# Side-chain swaps in a nanobody against HypC/HupF

The target is the hydrogenase assembly chaperone HypC/HupF from Mobiluncus.

Target sequence: MCLGVPAEIVAFDEAESGRAKVSLSGVERMISTDLLMDEDVKIGDWVLVHVGFAMSKIDAAEAATTLDQIKKLGQFESELEQFKTTSAD

Starting nanobody, numbered sequentially along the chain: QVQLVESGGGLVQAGGSLRLSCAASGSSFSKLIAGWYRQAPGKQRELVAAITPGGPTNYADSVKGRFTISRDNAKNTVYLQMNSLKPGDTAVYYCNLSTTSVKDMREYWGQGTQVTVSS

Backbone model:
């Protein structure tokens, strides 16, 4: 089961709506926010990212808890590698 | 439950093209994220491409510009058009569907289809 990886919104794509730059562990990637178009996401918000798509908005405490759970399940390296090697088109 | 059947794999020369198809049975396809993963012998399975119900896509850096994912919700099918194939693209390719809600995180996998790129 994939929980998604928490990442922090650090910028929005001014040329295209529905895309944002997120950061996790010093790695920045463009992801799609299409699934959250009805949410009011802002810079500094945390999101769960699955396969390049923001799935839900979470707070920092939820992000820390989720990262801890992914690490305990032994899934952190695979999720981080996917995050590092993919990007929204 | 959702069942996935991949097709379109095979042997192709470097520089060639293949189109993979993944037909889904079941009622939920149009609400799911669809994706393609691949796994070469001795390597971890990696995401190749994914597409949301609304159309936005995500690609592995290694395939950008060469591969295109698309979906046809009326046919419950996701496609992967693979152009400019390289021997390094040789792998078993798996279709994946996953939910868009963290409250109901489920995913479904196909059996895989072999793609072999010869030089």
């Amino acid at each position: 089961m994939c929980l998604g990886v928490p990442a922090e919104i650090v910028a929005f794509d001014e040329a295209e709506s529905g895309r944002a730059k997120v950061s996790l562990s010093g790695v920045e990637r463009m992801i799609s926010t299409d699934l959250l178009m009805d949410e009011d996401v802002k810079i500094g918000d945390w999101v769960l990212v699955h396969v390049g798509f923001a799935m839900s908005k979470i707070d920092a405490a939820e992000a820390a808890t989720t990262l801890d759970q992914i690490k305990k399940l032994g899934q952190f390296e695979s999720e981080l590698e996917q995050f590092k090697t993919t990007s929204a088109d | 439950q959702v069942q996935l059947v991949e097709s379109g794999g095979g042997l192709v020369q470097a520089g060639g093209s293949l189109r993979l198809s993944c037909a889904a049975s079941g009622s939920s396809f149009s609400k799911l994220i669809a994706g393609w993963y691949r796994q070469a012998p001795g390597k971890q399975r990696e995401l190749v491409a994914a597409i949301t119900p609304g159309g936005p896509t995500n690609y592995a850096d290694s395939v950008k510009g060469r591969f295109t994912i698309s979906r046809d919700n009326a046919k419950n099918t996701v496609y992967l058009q693979m152009n400019s194939l390289k021997p390094g693209d040789t792998a078993v390719y798996y279709c994946n569907l996953s939910t868009t809600s963290v409250k109901d995180m489920r995913e479904y996998w196909g059996q895989g289809t072999q793609v072999t790129v010869s030089s």

Every structure and binding outcome here comes from computer prediction, not measurement.

## Ile51Leu + Asn58Tyr

In the binder's CDR2, Ile51 grazes target Phe53, while Asn58 nestles against target residues 51–53 and hydrogen-bonds to Val51, Thr86, Ser87 and Ala88. What do these swaps do to predicted affinity?

They reduce it sharply, and no reliable pose emerges. Tyrosine may be too bulky for this niche, though Leu51 could share the blame.

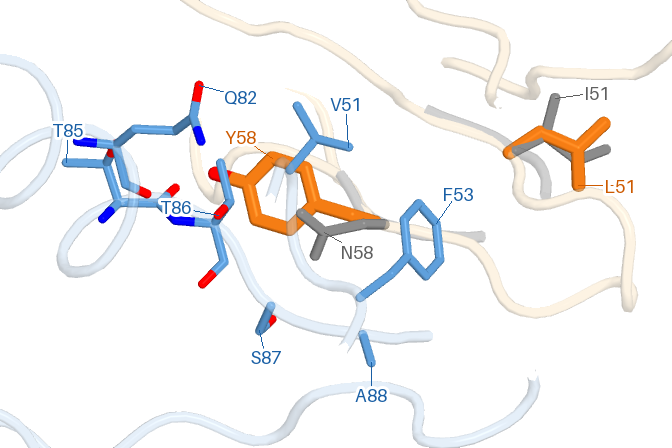
Asn58Tyr + Ile51Leu laid onto the earlier pose near target Val51, Phe53 and Ser87, with old side chains gray, new ones orange and target residues blue. Throughout, dashed lines are the polar contacts of just the one model drawn; only those that persist from model to model count as bonds in the text.

## Asn58Ile + Tyr59Arg

Beside Asn58, Tyr59 makes a backbone hydrogen bond with target Ser87 and rests on Asp89. What is the expected effect?

Binding is expected to improve, and this becomes the incumbent, the design to beat. Ile58 fills the same niche without asparagine's hydrogen bonds, while Arg59 keeps the backbone bond and forms a salt bridge with target Asp89. Nonpolar packing and charge pairing may both help.

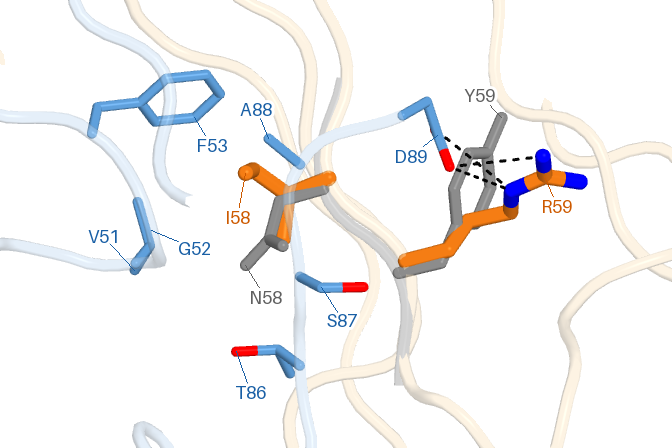
Asn58Ile + Tyr59Arg with target Val51, Phe53, Ser87 and Asp89.

## Thr52Ser + Gly54Arg + Thr100Phe

Thr52 hydrogen-bonds to target Asp34 and touches Leu35 and Phe53. Gly54 brushes target Asp34, and Thr100, in CDR3, meets Leu35. What's the likely effect?

A predicted gain, so all three stay. Ser52 retains the hydrogen bond, Arg54 forms a salt bridge with target Asp34 and reaches Met37, and Phe100 covers Leu35 and Met55. The charge pair and the broader hydrophobic contact are both plausible contributors.

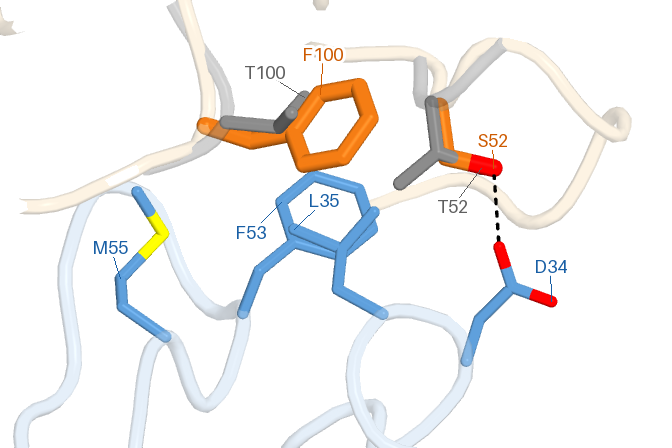
Thr52Ser + Thr100Phe with target Asp34, Leu35, Phe53 and Met55.

## Arg54His + Pro56Arg

Arg54 pairs with target Asp34, and Pro56 leans on the same residue. What happens to predicted affinity?

It hardly moves, and the incumbent stays. In a different pose, His54 only skims target Asp38 and Glu39, while Arg56 contacts Leu35 and Met37 and pairs with Asp38. One salt bridge may simply replace another.

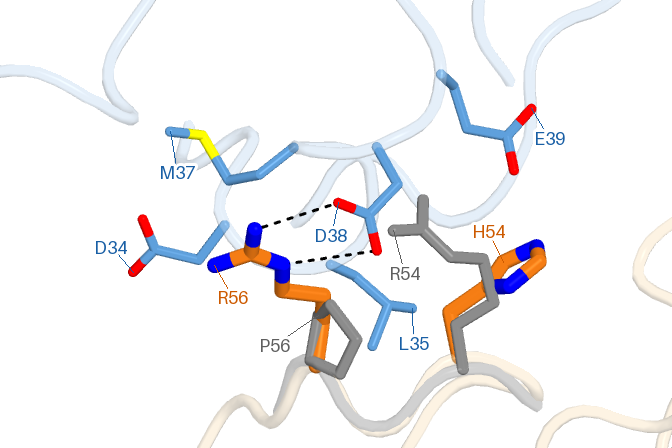
Pro56Arg + Arg54His, the old binder laid onto the new pose, near target Asp34, Met37 and Asp38.

## Thr57Ala + Ile58Leu

Thr57 hydrogen-bonds to target Asp89 through both backbone and side chain, and Ile58 lies against Gly52, Phe53, Ser87 and Ala88. What should we expect?

Much weaker predicted binding, with no trustworthy pose. Alanine lacks the hydroxyl and leucine branches farther from the backbone, so either could unsettle this stretch.

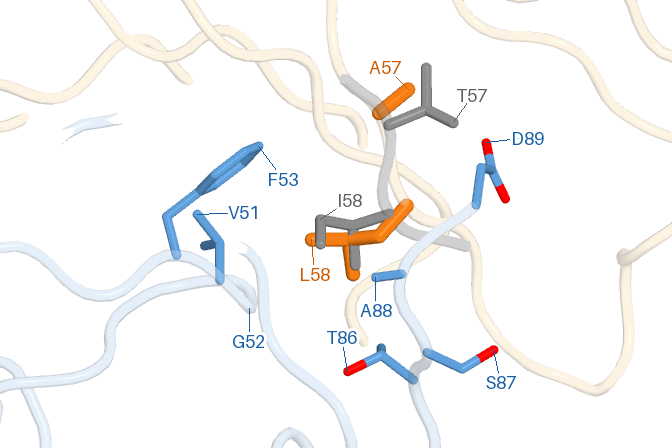
Ile58Leu + Thr57Ala near target Phe53, Ser87 and Asp89.

## Pro56Arg + Ile58Asn + Arg59Tyr + Phe100Thr

Pro56 touches target Asp34, Ile58 sits by Phe53, Arg59 pairs with Asp89, and Phe100 covers Leu35 and Met55. What's the likely result?

A loss in predicted binding. Arg56 finds a salt bridge with target Glu16, and Asn58 bonds to the backbone of Val51 and Gly52. These apparently cannot make up for the departure of the Asp89 salt bridge and Phe100's contact with Met55.

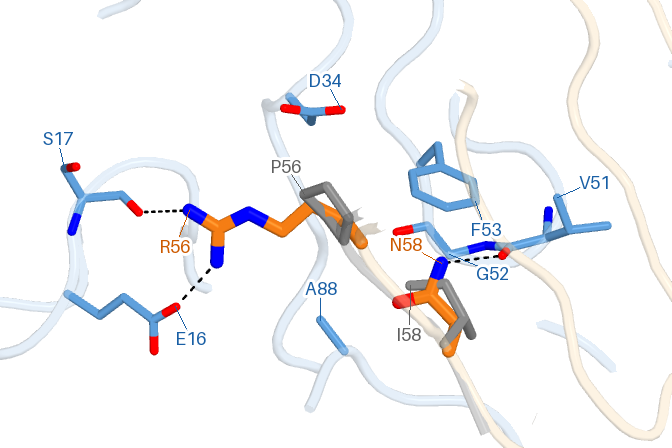
Ile58Asn + Pro56Arg with target Glu16, Asp34, Val51 and Gly52.

## Ser28Asp + Val102Pro + Lys103Arg + Met105Arg

Ser28 in CDR1 and Lys103 in CDR3 have no lasting target contact. Val102 grazes target Leu48 and Ser56, and Met105 rests on Cys2. What does this round do to computed affinity?

It raises it, and all four carry forward. The new residues scarcely meet the target, but binder Ser98 now hydrogen-bonds to target His50, and Phe100 shifts from Leu35 toward Leu3 and His50. The benefit may be indirect, through the shape of CDR3.

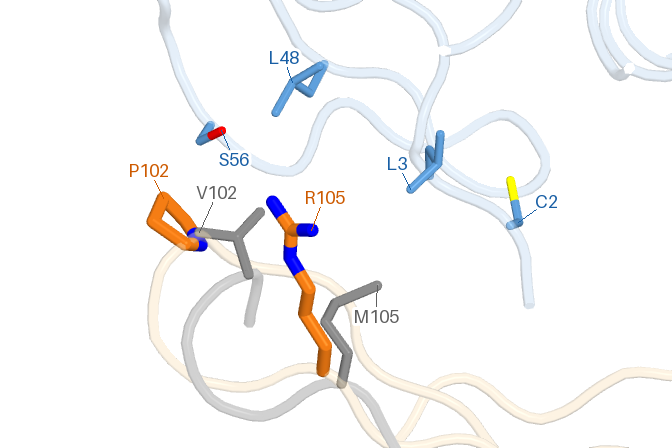
Met105Arg + Val102Pro near target Cys2, Leu3, Leu48 and Ser56.

## Ala50Met + Pro56Lys + Arg59Gln + Phe100Val

Ala50 lightly touches target Val51 and Phe53, Pro56 meets Asp34, and Arg59 pairs with Asp89. Phe100 now lies on target Leu3, Gly4 and His50. What is the expected effect?

Binding is expected to fall steeply. Met50 and Lys56 add contacts, but Gln59 offers target Asp89 a hydrogen bond in place of a salt bridge. Val100 reaches only target Leu35, and binder Ser98 loses His50. Weakening both sites probably outweighs the additions.

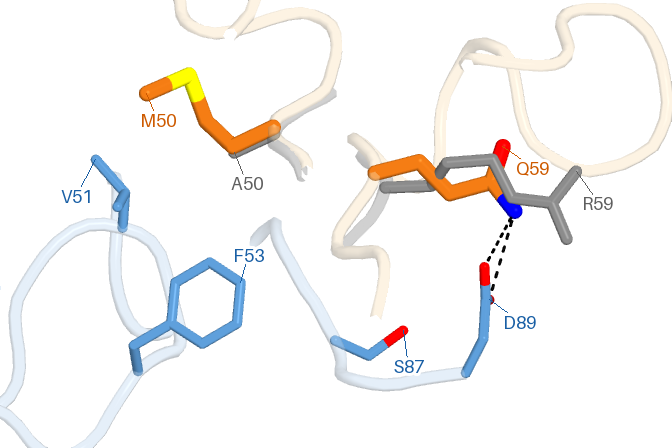
Arg59Gln + Ala50Met with target Val51, Phe53, Ser87 and Asp89.

## Ile58Asn + Pro102Val

Ile58 occupies its niche beside target Phe53, and Pro102 just brushes Ser56. What's likely if both revert?

A large predicted loss. Asn58 hydrogen-bonds to the backbone of target Val51, Gly52 and Ala88, and Val102 makes no lasting contact. Burying an amide may cost more than its bonds repay, or CDR3 may miss proline's rigidity.

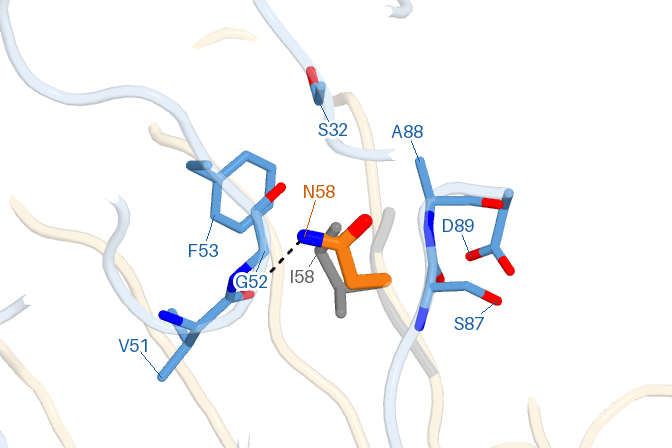
Ile58Asn with target Val51, Gly52, Phe53 and Ala88.

## Arg54Gln + Ile58Gln + Phe100Val

Arg54 pairs with target Asp34, Ile58 presses on Phe53, and Phe100 covers Leu3, Gly4 and His50. Where does predicted affinity go?

Far down. Gln54 loses the salt bridge, Gln58 bonds to the backbone of target Gly52 and Ala88, and Val100 again reaches only Leu35. Extra hydrogen bonds at binder position 58 seem a poor trade for nonpolar packing, though any of the three swaps could be responsible.

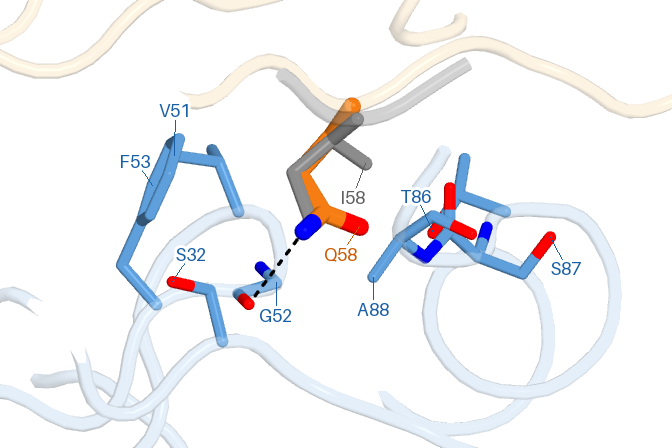
Ile58Gln with target Gly52, Phe53 and Ala88.

## Ala50Phe + Ser52Pro + Thr57Tyr + Arg59Tyr

Ala50 skims target Val51 and Phe53, Ser52 bonds to Asp34, and Thr57 and Arg59 both hold Asp89. What should we expect here?

Binding is expected to drop greatly, and no dependable pose appears. Three polar side-chain interactions are put at risk while three rings may crowd CDR2, so no single cause stands out.

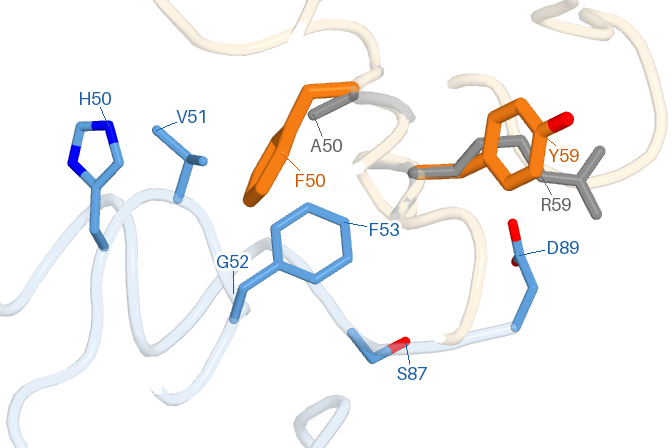
Ala50Phe + Arg59Tyr laid onto the earlier pose near target Val51, Phe53 and Asp89.

## Arg59Leu + Phe100His

Arg59 supplies the salt bridge to target Asp89, and Phe100 the contact with Leu3, Gly4 and His50. What's the likely effect?

A heavy loss in predicted binding. Leu59 keeps the backbone bond to target Ser87 but has no charge to offer Asp89. His100 sits on target Leu35 and Met55, and binder Ser98 lets go of His50. A smaller, polar ring may be a poor substitute for phenylalanine.

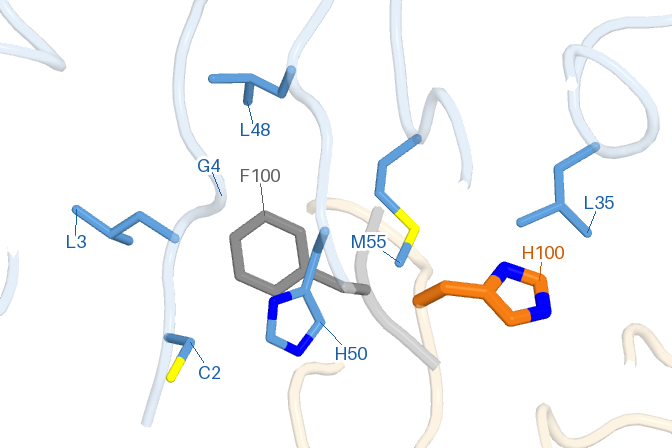
Phe100His with target Leu3, Gly4, Leu35, His50 and Met55.

## Arg54Lys + Thr99Met

Arg54 forms its salt bridge with target Asp34, while Thr99 in CDR3 only grazes Met55. What happens to modelled affinity?

It rises, giving a new incumbent. Lys54 touches target Asp34 without a salt bridge, and Met99 still only grazes Met55. The contacts do not explain this gain.

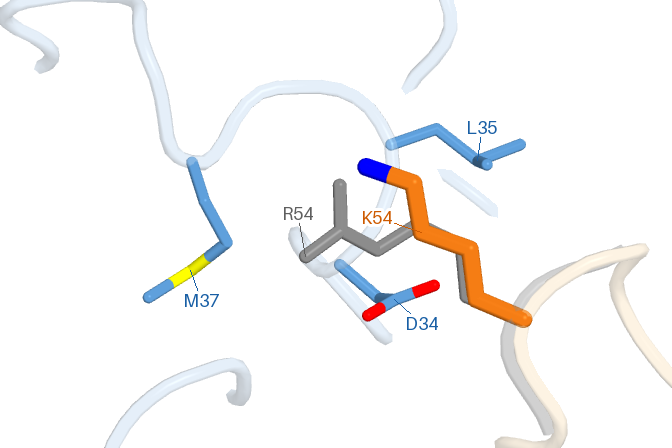
Arg54Lys near target Asp34, Leu35 and Met37.

## Pro56Leu + Thr57Leu + Phe100Asn

Pro56 rests on target Asp34, Thr57 bonds to Asp89, and Phe100 covers Leu3, Gly4 and His50. What is the expected effect?

Binding is expected to weaken greatly. Leu56 adds contact with target Ser32, but Leu57 loses the side-chain bond to Asp89, and Asn100 hardly reaches the target. The missing hydroxyl and ring are both plausible causes.

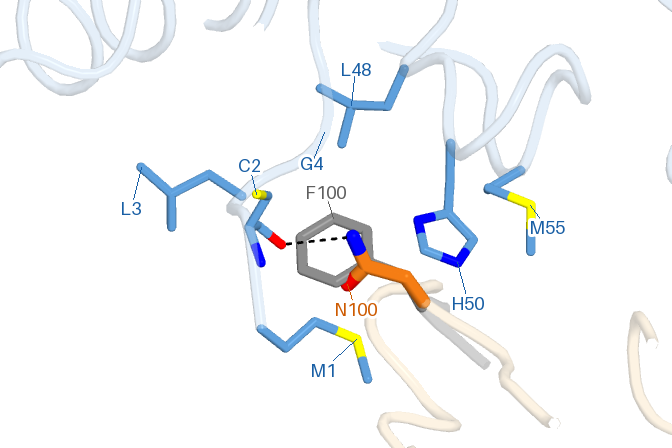
Phe100Asn near target Leu3, Gly4, His50 and Met55.

## Ser52Ile + Pro53Ile + Pro56Ala + Phe100Tyr

Ser52 bonds to target Asp34, Pro53 brushes Leu35, Pro56 touches Asp34, and Phe100 lies by His50. What's the likely outcome?

A large predicted loss. Ile52 gives up the hydrogen bond, Ile53 has no stable contact, and Ala56 still meets target Asp34. Tyr100 settles on target Leu35 and Met55, and binder Ser98 loses His50. A ring alone may not suffice, although removing two prolines could also loosen CDR2.

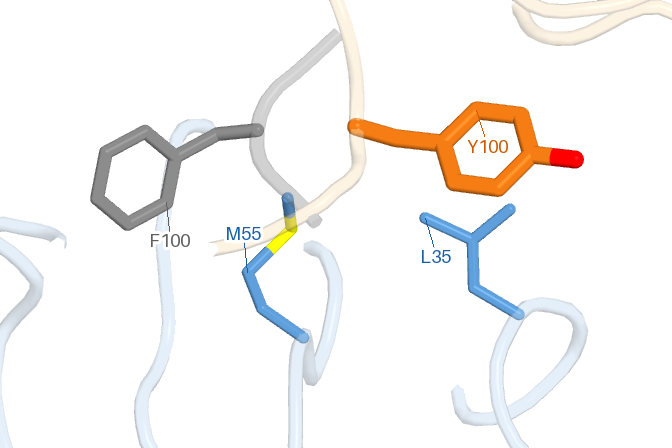
Phe100Tyr, the old binder laid onto the new pose, with target Leu35 and Met55.

## Lys54Arg + Arg59Tyr

Lys54 touches target Asp34, and Arg59 pairs with Asp89. What do these swaps do to predicted affinity?

They reduce it sharply. Arg54 now meets target Met37. Tyr59 keeps the backbone bond to target Ser87 but loses the salt bridge, and binder Thr57 loses its side-chain bond to Asp89. Since earlier incumbents carry Arg54, suspicion falls mainly on Tyr59.

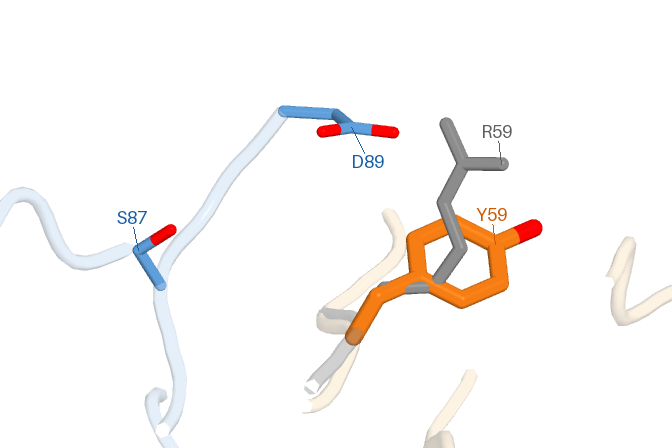
Arg59Tyr with target Ser87 and Asp89.

## Ile33Gly + Pro56Phe

Ile33 in CDR1 nestles among target Leu35, Val51, Phe53 and Met55, and Pro56 leans on Asp34. What do we expect?

Far weaker predicted binding, in a shifted pose. Gly33 makes no lasting contact, Phe56 moves to target Met37, and binder Phe100 leaves Leu3 and Gly4. Emptying the hydrophobic center probably hurts, though the new ring may contribute.

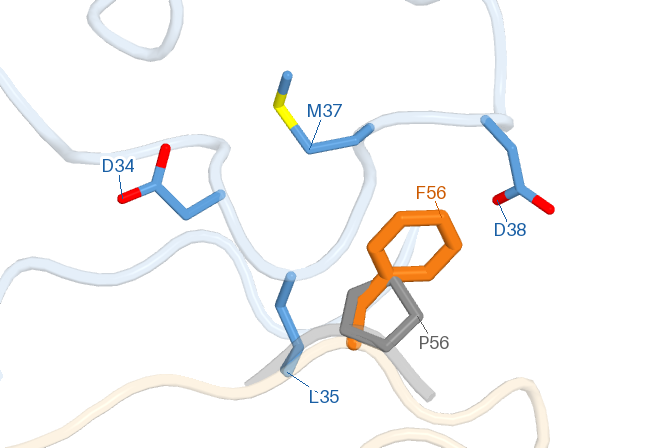
Pro56Phe, the old binder laid onto the new pose, near target Asp34, Met37 and Asp38.

## What does this target want from a binder?

The overall best design comes from the Arg54Lys + Thr99Met round. It has a confidently modelled interface and is predicted to bind far better than the start. It carries Ser28Asp + Thr52Ser + Gly54Lys + Asn58Ile + Tyr59Arg + Thr99Met + Thr100Phe + Val102Pro + Lys103Arg + Met105Arg.

Its sequence: QVQLVESGGGLVQAGGSLRLSCAASGSDFSKLIAGWYRQAPGKQRELVAAISPKGPTIRADSVKGRFTISRDNAKNTVYLQMNSLKPGDTAVYYCNLSMFSPRDRREYWGQGTQVTVSS

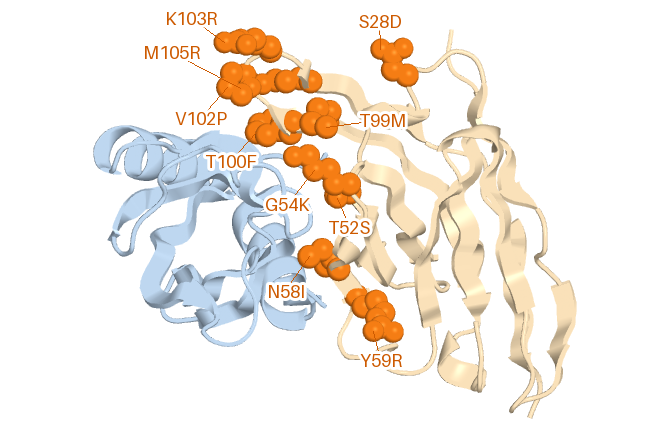
The final complex, target pale blue and binder pale orange, with side chains changed from the start as orange spheres.

Because the swaps come in groups, preferences at single positions remain inferences. The predictions favor a hydrophobic center, with binder Ile33 and Ile58 against the surface around target Phe53 and framework Leu47 on Val51. They also favor binder Phe100 on target Leu3, Gly4 and His50, with Ser98 hydrogen-bonding to His50.

Around this center, they favor matched polar groups. Binder Thr57 and Arg59 offer a hydroxyl and a positive charge to target Asp89, and binder Asp61 pairs with target Arg29. Backbone bonds tie these three binder residues to the target's tail. Target Asp34 takes a small hydrogen-bonding side chain at binder position 52, with Lys54 and Pro56 alongside, and does not appear to need a salt bridge.

The predictions argue against stripping the side chain from binder position 33, removing the charge at 59 or the hydroxyl at 57, and replacing Ile58 or Phe100, even with close relatives. Extra hydrogen bonds do not appear to compensate for losing a well-fitted nonpolar side chain.